User: The target is a nuclear transport factor 2 family protein from Flavobacterium.

Target sequence: MKSSDTKESSIRAVLTNYFNGIYNGDVPLLQSVFYSQAIIGFDLSGETHFKTLNQYLEGVKNRKSPKELGEEFKMKIISLEIINNTAMAKVQVPIFEYDYYDFLSLIVVDGKWVISNKLASKVN

Starting minibinder: GRERAKREVEELASQADDPVEKLYLVKGRRERYEKMEREGRGSPALAIMLEVLREREAELAFEVM

A model of the two together, with the target as the first chain:
């Protein structure tokens, strides 16, 4: 990326694909926005759990998507900070009657922004 | 006790095939029982049921994320 506007646009496109991947249960799209060895952590009421990307994608494949359940799309970017070829995003992902917030780490791999770490926590 | 509560929660979850729908069933029962506690209708048996429901809800929530 040659400018902060170009980097921001690329990252927002990745985050939009992330949201659409979740909303539609679109496994290929979700796989495309993640680093292959991304770390995915989940905090549920103080218990920490981790998934590999493959485990995460298998879970998405094996359950009804928010779209299939008729949920309204309410996902949004709360904040985005960029330093060179790294970034941190805080996003809100309201699905399955839970209000999830994700901290997403992004980095450039082979010229492409990808999510390297997802830490999700639900807020009731 | 606790083993009976686990069997009852599994029977409840088994009413649906999809993990998100299982989650809705377990979450709905937990909310109903929490309301009963707030209304002064708690019991030791209800407390055990709530613990098991919360554990199962957490498992399902993690599965569907």
């Amino acid at each position: 990326m040659k400018s902060s506007d170009t980097k921001e646009s690329s990252i927002r496109a990745v985050l939009t694909n992330y949201f659409n991947g979740i909303y539609n249960g679109d496994v290929p799209l979700l796989q495309s926005v993640f680093y292959s060895q991304a770390i995915i952590g989940f905090d549920l009421s103080g218990e920490t759990h981790f998934k590999t990307l493959n485990q995460y994608l298998e879970g998405v494949k094996n359950r009804k998507s928010p779209k299939e359940l008729g949920e309204e799309f309410k996902m949004k970017i709360i904040s985005l900070e960029i330093i060179n070829n790294t970034a941190m995003a805080k996003v809100q992902v309201p699905i399955f009657e839970y209000d999830y917030y994700d901290f997403l780490s992004l980095i450039v791999v082979d010229g492409k922004w990808v999510i390297s770490n997802k830490l999700a926590s639900k807020v009731n | 006790g606790r083993e009976r509560a686990k069997r009852e929660v599994e029977e409840l979850a088994s009413q649906a095939d999809d993990p998100v729908e299982k989650l809705y069933l377990v979450k709905g029962r937990r909310e109903r029982y929490e309301k009963m506690e707030r209304e002064g209708r708690g019991s030791p048996a209800l407390a055990i049921m709530l613990e098991v429901l919360r554990e199962r809800e957490a498992e399902l929530a993690f599965e569907v994320m």

All structures and binding effects here are computed, so they are informed guesses rather than measurements.

In the first trial, is mutating binder proline 19 to tryptophan and alanine 61 to glycine a predicted upgrade or downgrade?

Reply: A downgrade. Pro19 rests against target Arg63, whereas the bulky tryptophan only grazes it, and binder Asp18 loses that arginine too. Glycine gives up faint contacts with target Tyr98 and Tyr100 and may loosen its helix. The starting design remains the running best.

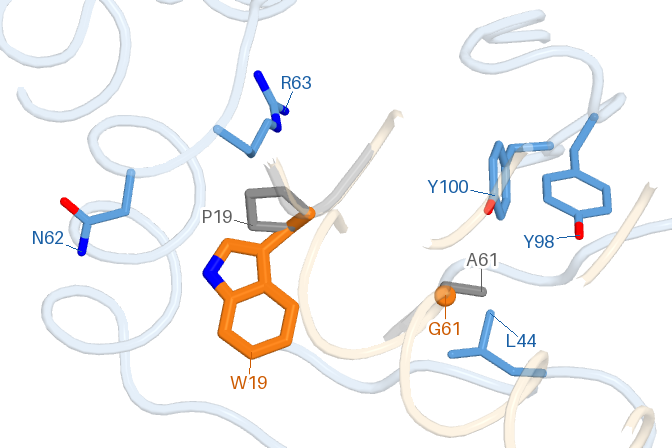
Proline 19 to tryptophan and alanine 61 to glycine near target Arg63 and Tyr100, with old side chains gray, new ones orange and target residues blue. The close-ups each come from a single predicted structure, whose polar contacts are dashed; a bond that most other predictions lack is treated as absent in the text.

User: If proline 19 to lysine and methionine 65 to glutamine were the only differences from the running best, would predicted binding remain the same?

Reply: No, it would decrease. Lys19 finds no lasting partner, and binder Asp18 again loses target Arg63. Gln65 still lies against target Phe42 and Tyr100, but a polar amide probably suits those rings less than methionine does.

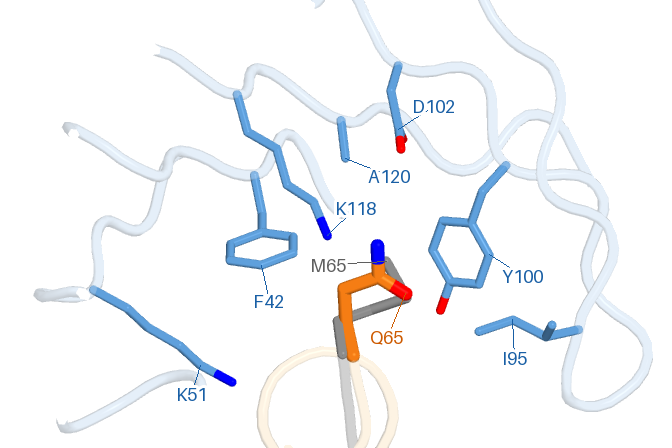
Methionine 65 to glutamine, with target Phe42 and Tyr100.

User: Rate valine 20 to threonine plus tyrosine 24 to tryptophan as positive, negative or null for predicted affinity.

Reply: Negative, most likely. Thr20 keeps target Leu69 and Phe96 but loses Arg63. Trp24 reaches more of the target, yet trades tyrosine's hydrogen bond to Glu71 for one to the Phe96 backbone. Binder Lys27 also loses its salt bridge to target Glu97.

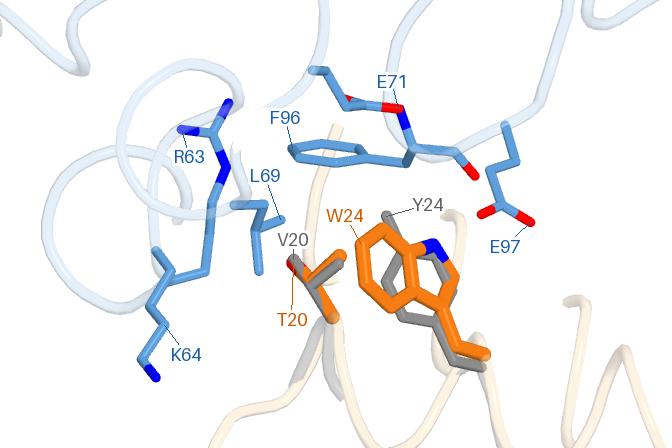
Valine 20 to threonine and tyrosine 24 to tryptophan, with target Leu69, Glu71 and Phe96.

User: Characterise the modelled outcome of aspartate 18 to asparagine with glutamate 59 to arginine.

Reply: Impaired binding. Asn18 keeps the hydrogen bond to the target Lys64 backbone but loses Arg63, and it lacks the negative charge that plausibly suits these basic residues. Arg59 merely brushes target Leu44, where glutamate had no stable contact.

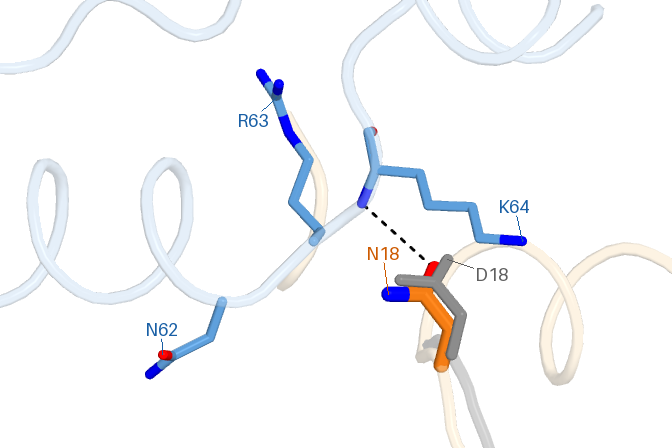
Aspartate 18 to asparagine, with target Arg63 and Lys64.

User: Is alanine 61 to glutamine with methionine 65 to leucine a predicted upgrade or downgrade?

Reply: An upgrade, and both mutations enter the running best. Alanine hardly reached the target, while Gln61 fits against its Leu44, Tyr98 and Lys122 and hydrogen-bonds to Tyr100. Leu65 preserves the hydrophobic contact with target Phe42 and Tyr100. Filling the space at 61 is a plausible explanation, though the mutations are not separated.

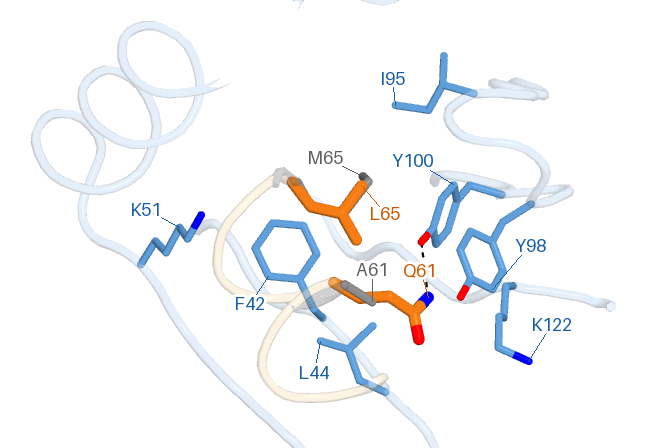
Alanine 61 to glutamine and methionine 65 to leucine, with target Phe42, Tyr98 and Tyr100.

User: With proline 19 to alanine and glutamine 61 to asparagine, would predicted binding stay the same?

Reply: No, it would decrease. Ala19 loses proline's contact with target Arg63. The shorter Asn61 hydrogen-bonds to both target Tyr98 and Tyr100 but no longer reaches Lys122.

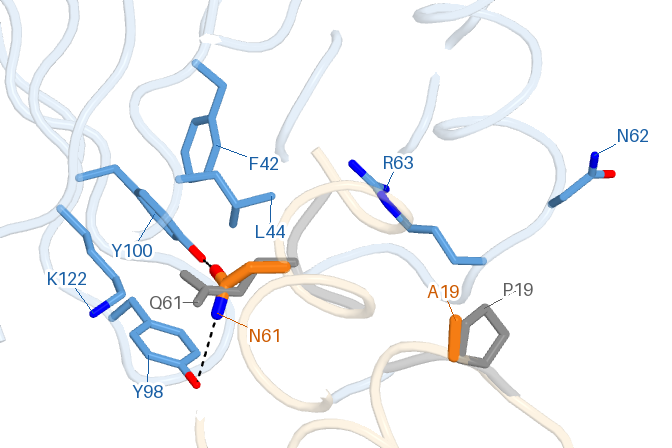
Proline 19 to alanine and glutamine 61 to asparagine, with target Arg63, Tyr100 and Lys122.

User: How does leucine 23 to isoleucine plus lysine 27 to arginine rate for predicted affinity?

Reply: Null, most likely, so neither is kept. Ile23 meets target Tyr98 as leucine did. Arg27 stays against target Glu97 and Tyr98 without lysine's salt bridge, suggesting that this bridge is dispensable.

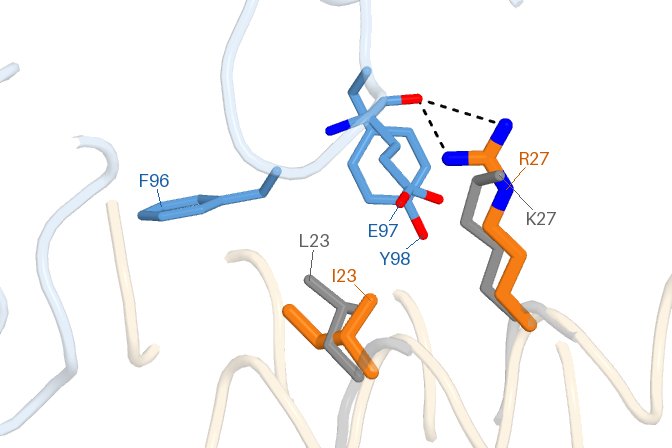
Leucine 23 to isoleucine and lysine 27 to arginine, with target Glu97 and Tyr98.

User: Characterise the computed outcome of glutamine 61 to alanine with valine 64 to tyrosine.

Reply: Severely impaired binding. Ala61 gives up the hydrogen bond to target Tyr100 and most nearby packing. Tyr64 leaves target Phe96 for Gly59 and Asn62, and binder Leu65 shifts off target Phe42. The large ring may not fit where valine sat.

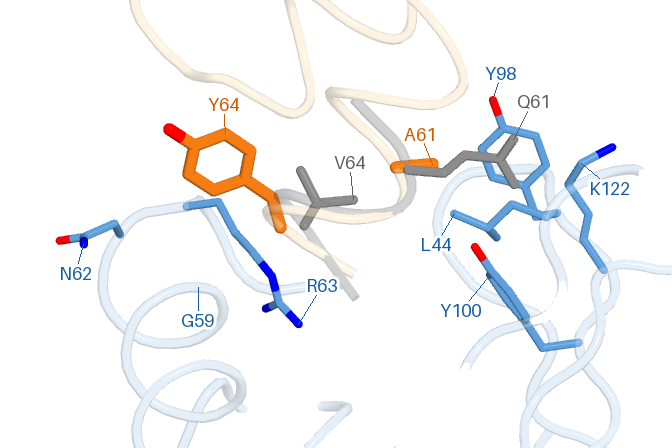
Glutamine 61 to alanine and valine 64 to tyrosine, with target Gly59, Asn62 and Tyr100.

User: Is glycine 28 to arginine with alanine 58 to isoleucine a predicted upgrade or downgrade?

Reply: An upgrade, and both join the running best. Arg28 forms a salt bridge with target Glu97, where glycine offered nothing. Ile58 turns a light touch on target Leu44 into packing against Leu44, Ser45 and Glu47. Either or both could account for the gain.

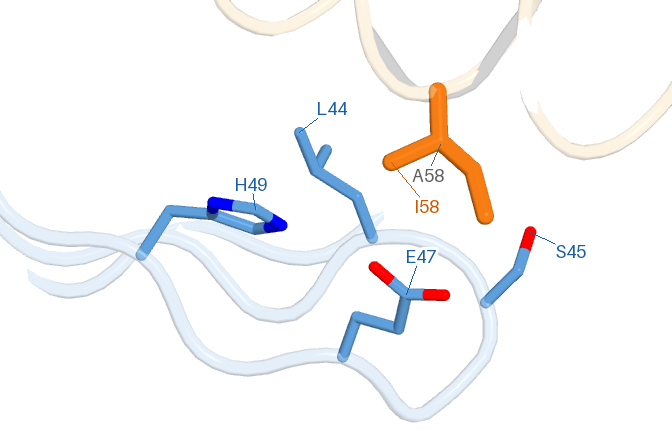
Alanine 58 to isoleucine, with target Leu44, Ser45 and Glu47.

User: If only lysine 27 to arginine and glutamine 61 to glutamate are introduced, does predicted binding remain the same?

Reply: Yes, roughly, and neither is adopted. Arg27 adds a hydrogen bond to the target Glu97 backbone. Glu61 keeps glutamine's contacts and adds a salt bridge to target Lys122. The cost of stripping water from a charged group may offset that gain.

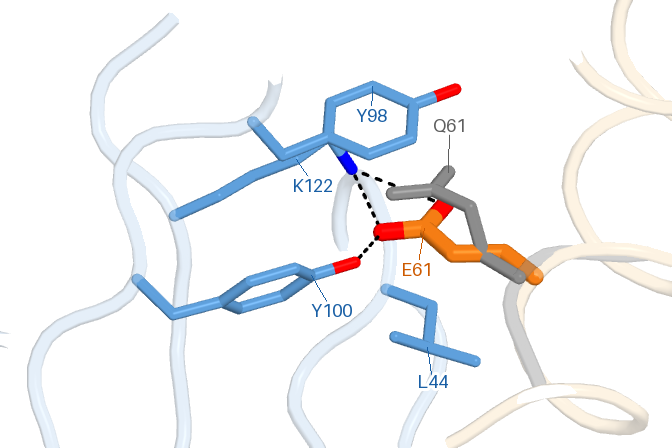
Glutamine 61 to glutamate, with target Tyr100 and Lys122.

User: Rate aspartate 18 to glutamine plus phenylalanine 62 to glutamine for predicted affinity.

Reply: Strongly negative, most likely. Phe62 lies against target Phe42, Leu44, His49, Phe50 and Lys51. Gln62 retains only His49, now hydrogen-bonded, and a backbone bond to Lys51. Gln18 loses target Arg63 and the bond to the Lys64 backbone, so two separate patches suffer together.

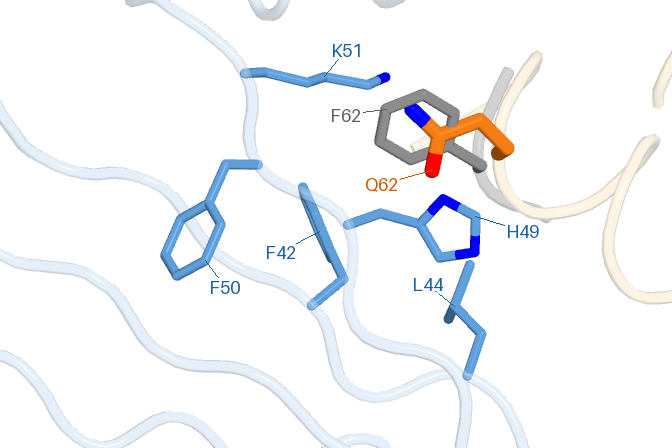
Phenylalanine 62 to glutamine, with target Phe42, Leu44 and His49.

User: Characterise the modelled outcome of phenylalanine 62 to tyrosine with leucine 65 to lysine.

Reply: Impaired binding. Tyr62 hydrogen-bonds to the target Phe50 backbone but loses the hydrophobic Phe42 and Leu44. Lys65 keeps leucine's aromatic neighbours and gains a salt bridge to target Asp102, but brings its charge close to the similarly positive target Lys118.

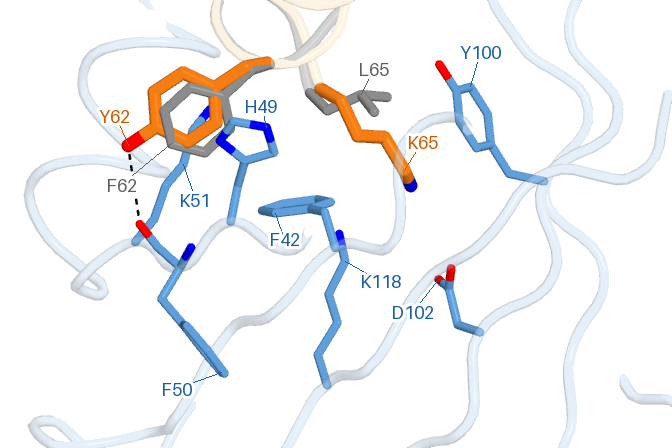
Phenylalanine 62 to tyrosine and leucine 65 to lysine, with target Phe50, Asp102 and Lys118.

User: Is lysine 27 to tyrosine with isoleucine 58 to valine a predicted upgrade or downgrade?

Reply: A downgrade. Tyr27 keeps target Tyr98 and adds a hydrogen bond to Glu97. The smaller Val58 keeps target Leu44 and picks up His49, but loses Ser45 and Glu47. That shorter reach may matter, though the tyrosine could also be responsible.

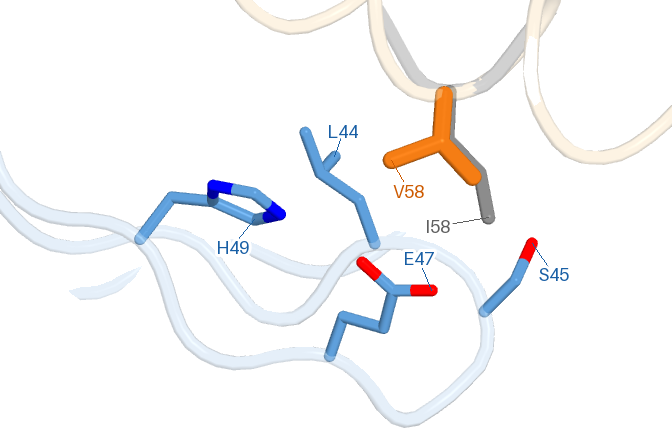
Isoleucine 58 to valine, with target Leu44, Ser45, Glu47 and His49.

User: Would glutamate 21 to arginine and leucine 23 to threonine leave predicted binding the same?

Reply: No, it would decrease. Reversing the charge at 21 removes the salt bridge to target Lys64, and the arginine settles against Leu69 instead. Thr23 still meets target Tyr98, but offers it less hydrophobic surface.

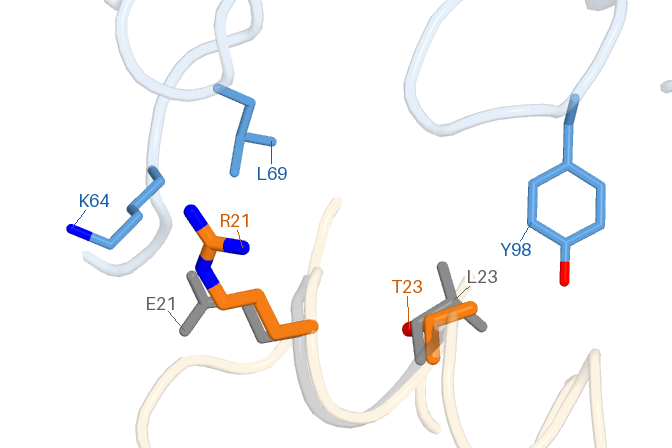
Glutamate 21 to arginine and leucine 23 to threonine, with target Lys64, Leu69 and Tyr98.

User: Rate leucine 23 to alanine plus phenylalanine 62 to alanine for predicted affinity.

Reply: Negative, most likely. Ala23 falls short of target Tyr98. Ala62 holds only target His49 and the Lys51 backbone bond, and binder Ile58 loses target Leu44. As with glutamine and tyrosine at 62, contact with target Phe42 and Leu44 disappears, which suggests why phenylalanine suits this spot.

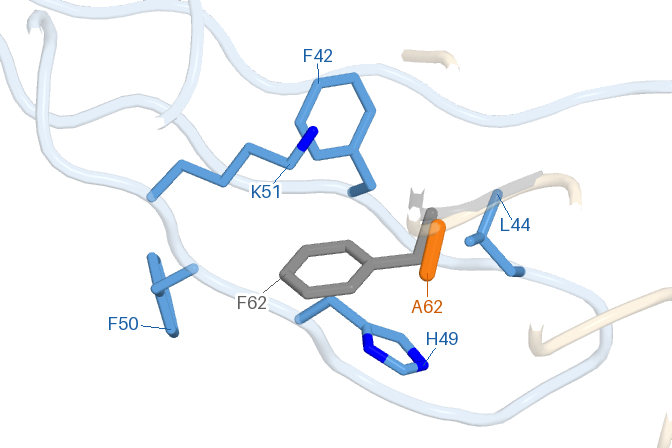
Phenylalanine 62 to alanine, with target Phe42, Leu44 and His49.

User: Characterise the computed outcome of glutamine 61 to alanine with leucine 65 to methionine.

Reply: Impaired binding. Both positions revert to their starting residues. Met65 keeps target Phe42 and Tyr100 and adds Ile95, while Ala61 again loses its packing and hydrogen bond. The drop is milder than when Ala61 came with Tyr64, hinting that the tyrosine carried its own penalty.

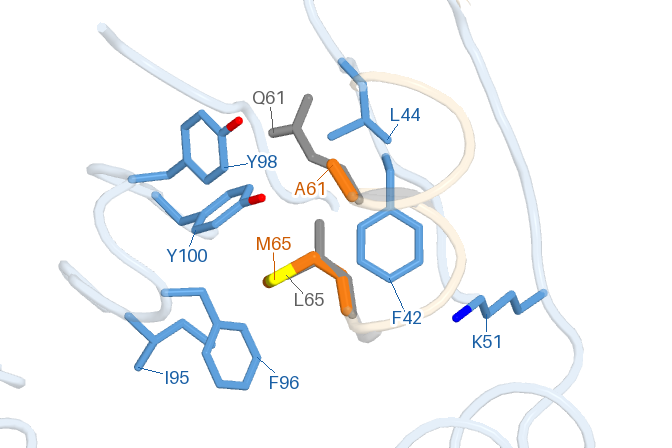
Glutamine 61 to alanine and leucine 65 to methionine, with target Phe42, Ile95 and Tyr100.

User: Is tyrosine 24 to histidine with glutamate 57 to tyrosine a predicted upgrade or downgrade?

Reply: A large downgrade. His24 stays on target Phe96 and Glu97 but, like tryptophan, lacks the hydrogen bond to Glu71. Tyr57 hydrogen-bonds to target Tyr98 as glutamate did, yet binder Gln61 loses target Tyr98 and Lys122, perhaps through crowding.

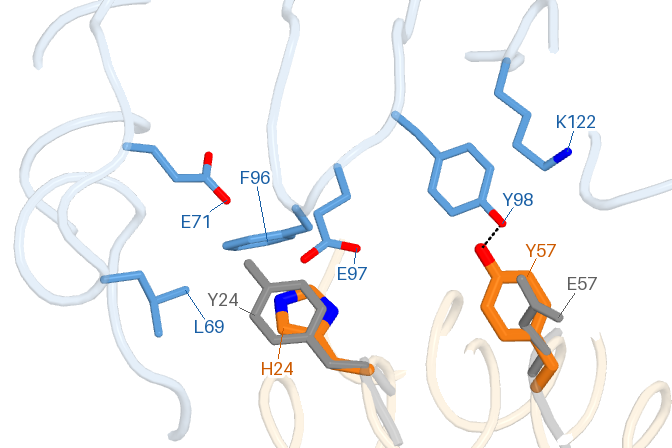
Tyrosine 24 to histidine and glutamate 57 to tyrosine, with target Glu71, Tyr98 and Lys122.

User: Which design is best overall?

Reply: The one combining glycine 28 to arginine, alanine 58 to isoleucine, alanine 61 to glutamine and methionine 65 to leucine. It is predicted to bind far better than the start, with a confidently modelled interface.

Its sequence is: GRERAKREVEELASQADDPVEKLYLVKRRRERYEKMEREGRGSPALAIMLEVLREREIELQFEVL

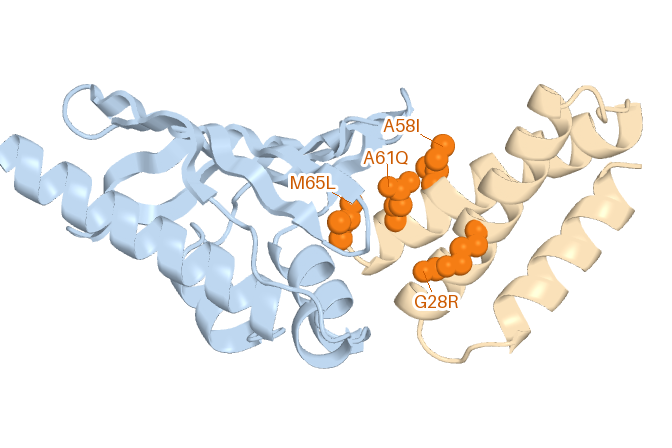
The final complex, with the target pale blue, the binder pale orange and side chains that differ from the start as orange spheres.

User: What does this target want from a binder?

Reply: Mutations came in pairs, so individual preferences are inferences. In the binder's third helix and tail, the predictions favor hydrophobic side chains against the target's strands: Ile58 and Phe62 around target Leu44, and Leu65 against target Phe42 and Tyr100. Position 61 appears to want glutamine or glutamate, long enough to reach target Lys122 while bonding to Tyr100. Compact Val64 suits target Phe96, and Glu57 bonds to target Tyr98.

In and just before the second helix, they favor acidic Asp18 and Glu21 beside target Lys64, Pro19 and Val20 against target Arg63, and leucine or isoleucine at 23 on target Tyr98. Tyr24 supplies a hydroxyl for target Glu71, Arg28 pairs with target Glu97, and position 27 accepts lysine or arginine.

The predictions argue against shortening 58 or 61, replacing Pro19 or Phe62, removing the acids at 18 and 21, putting polar residues at 65, or placing large rings at 57 and 64. An extra hydrogen bond or salt bridge is not expected to make up for lost hydrophobic packing.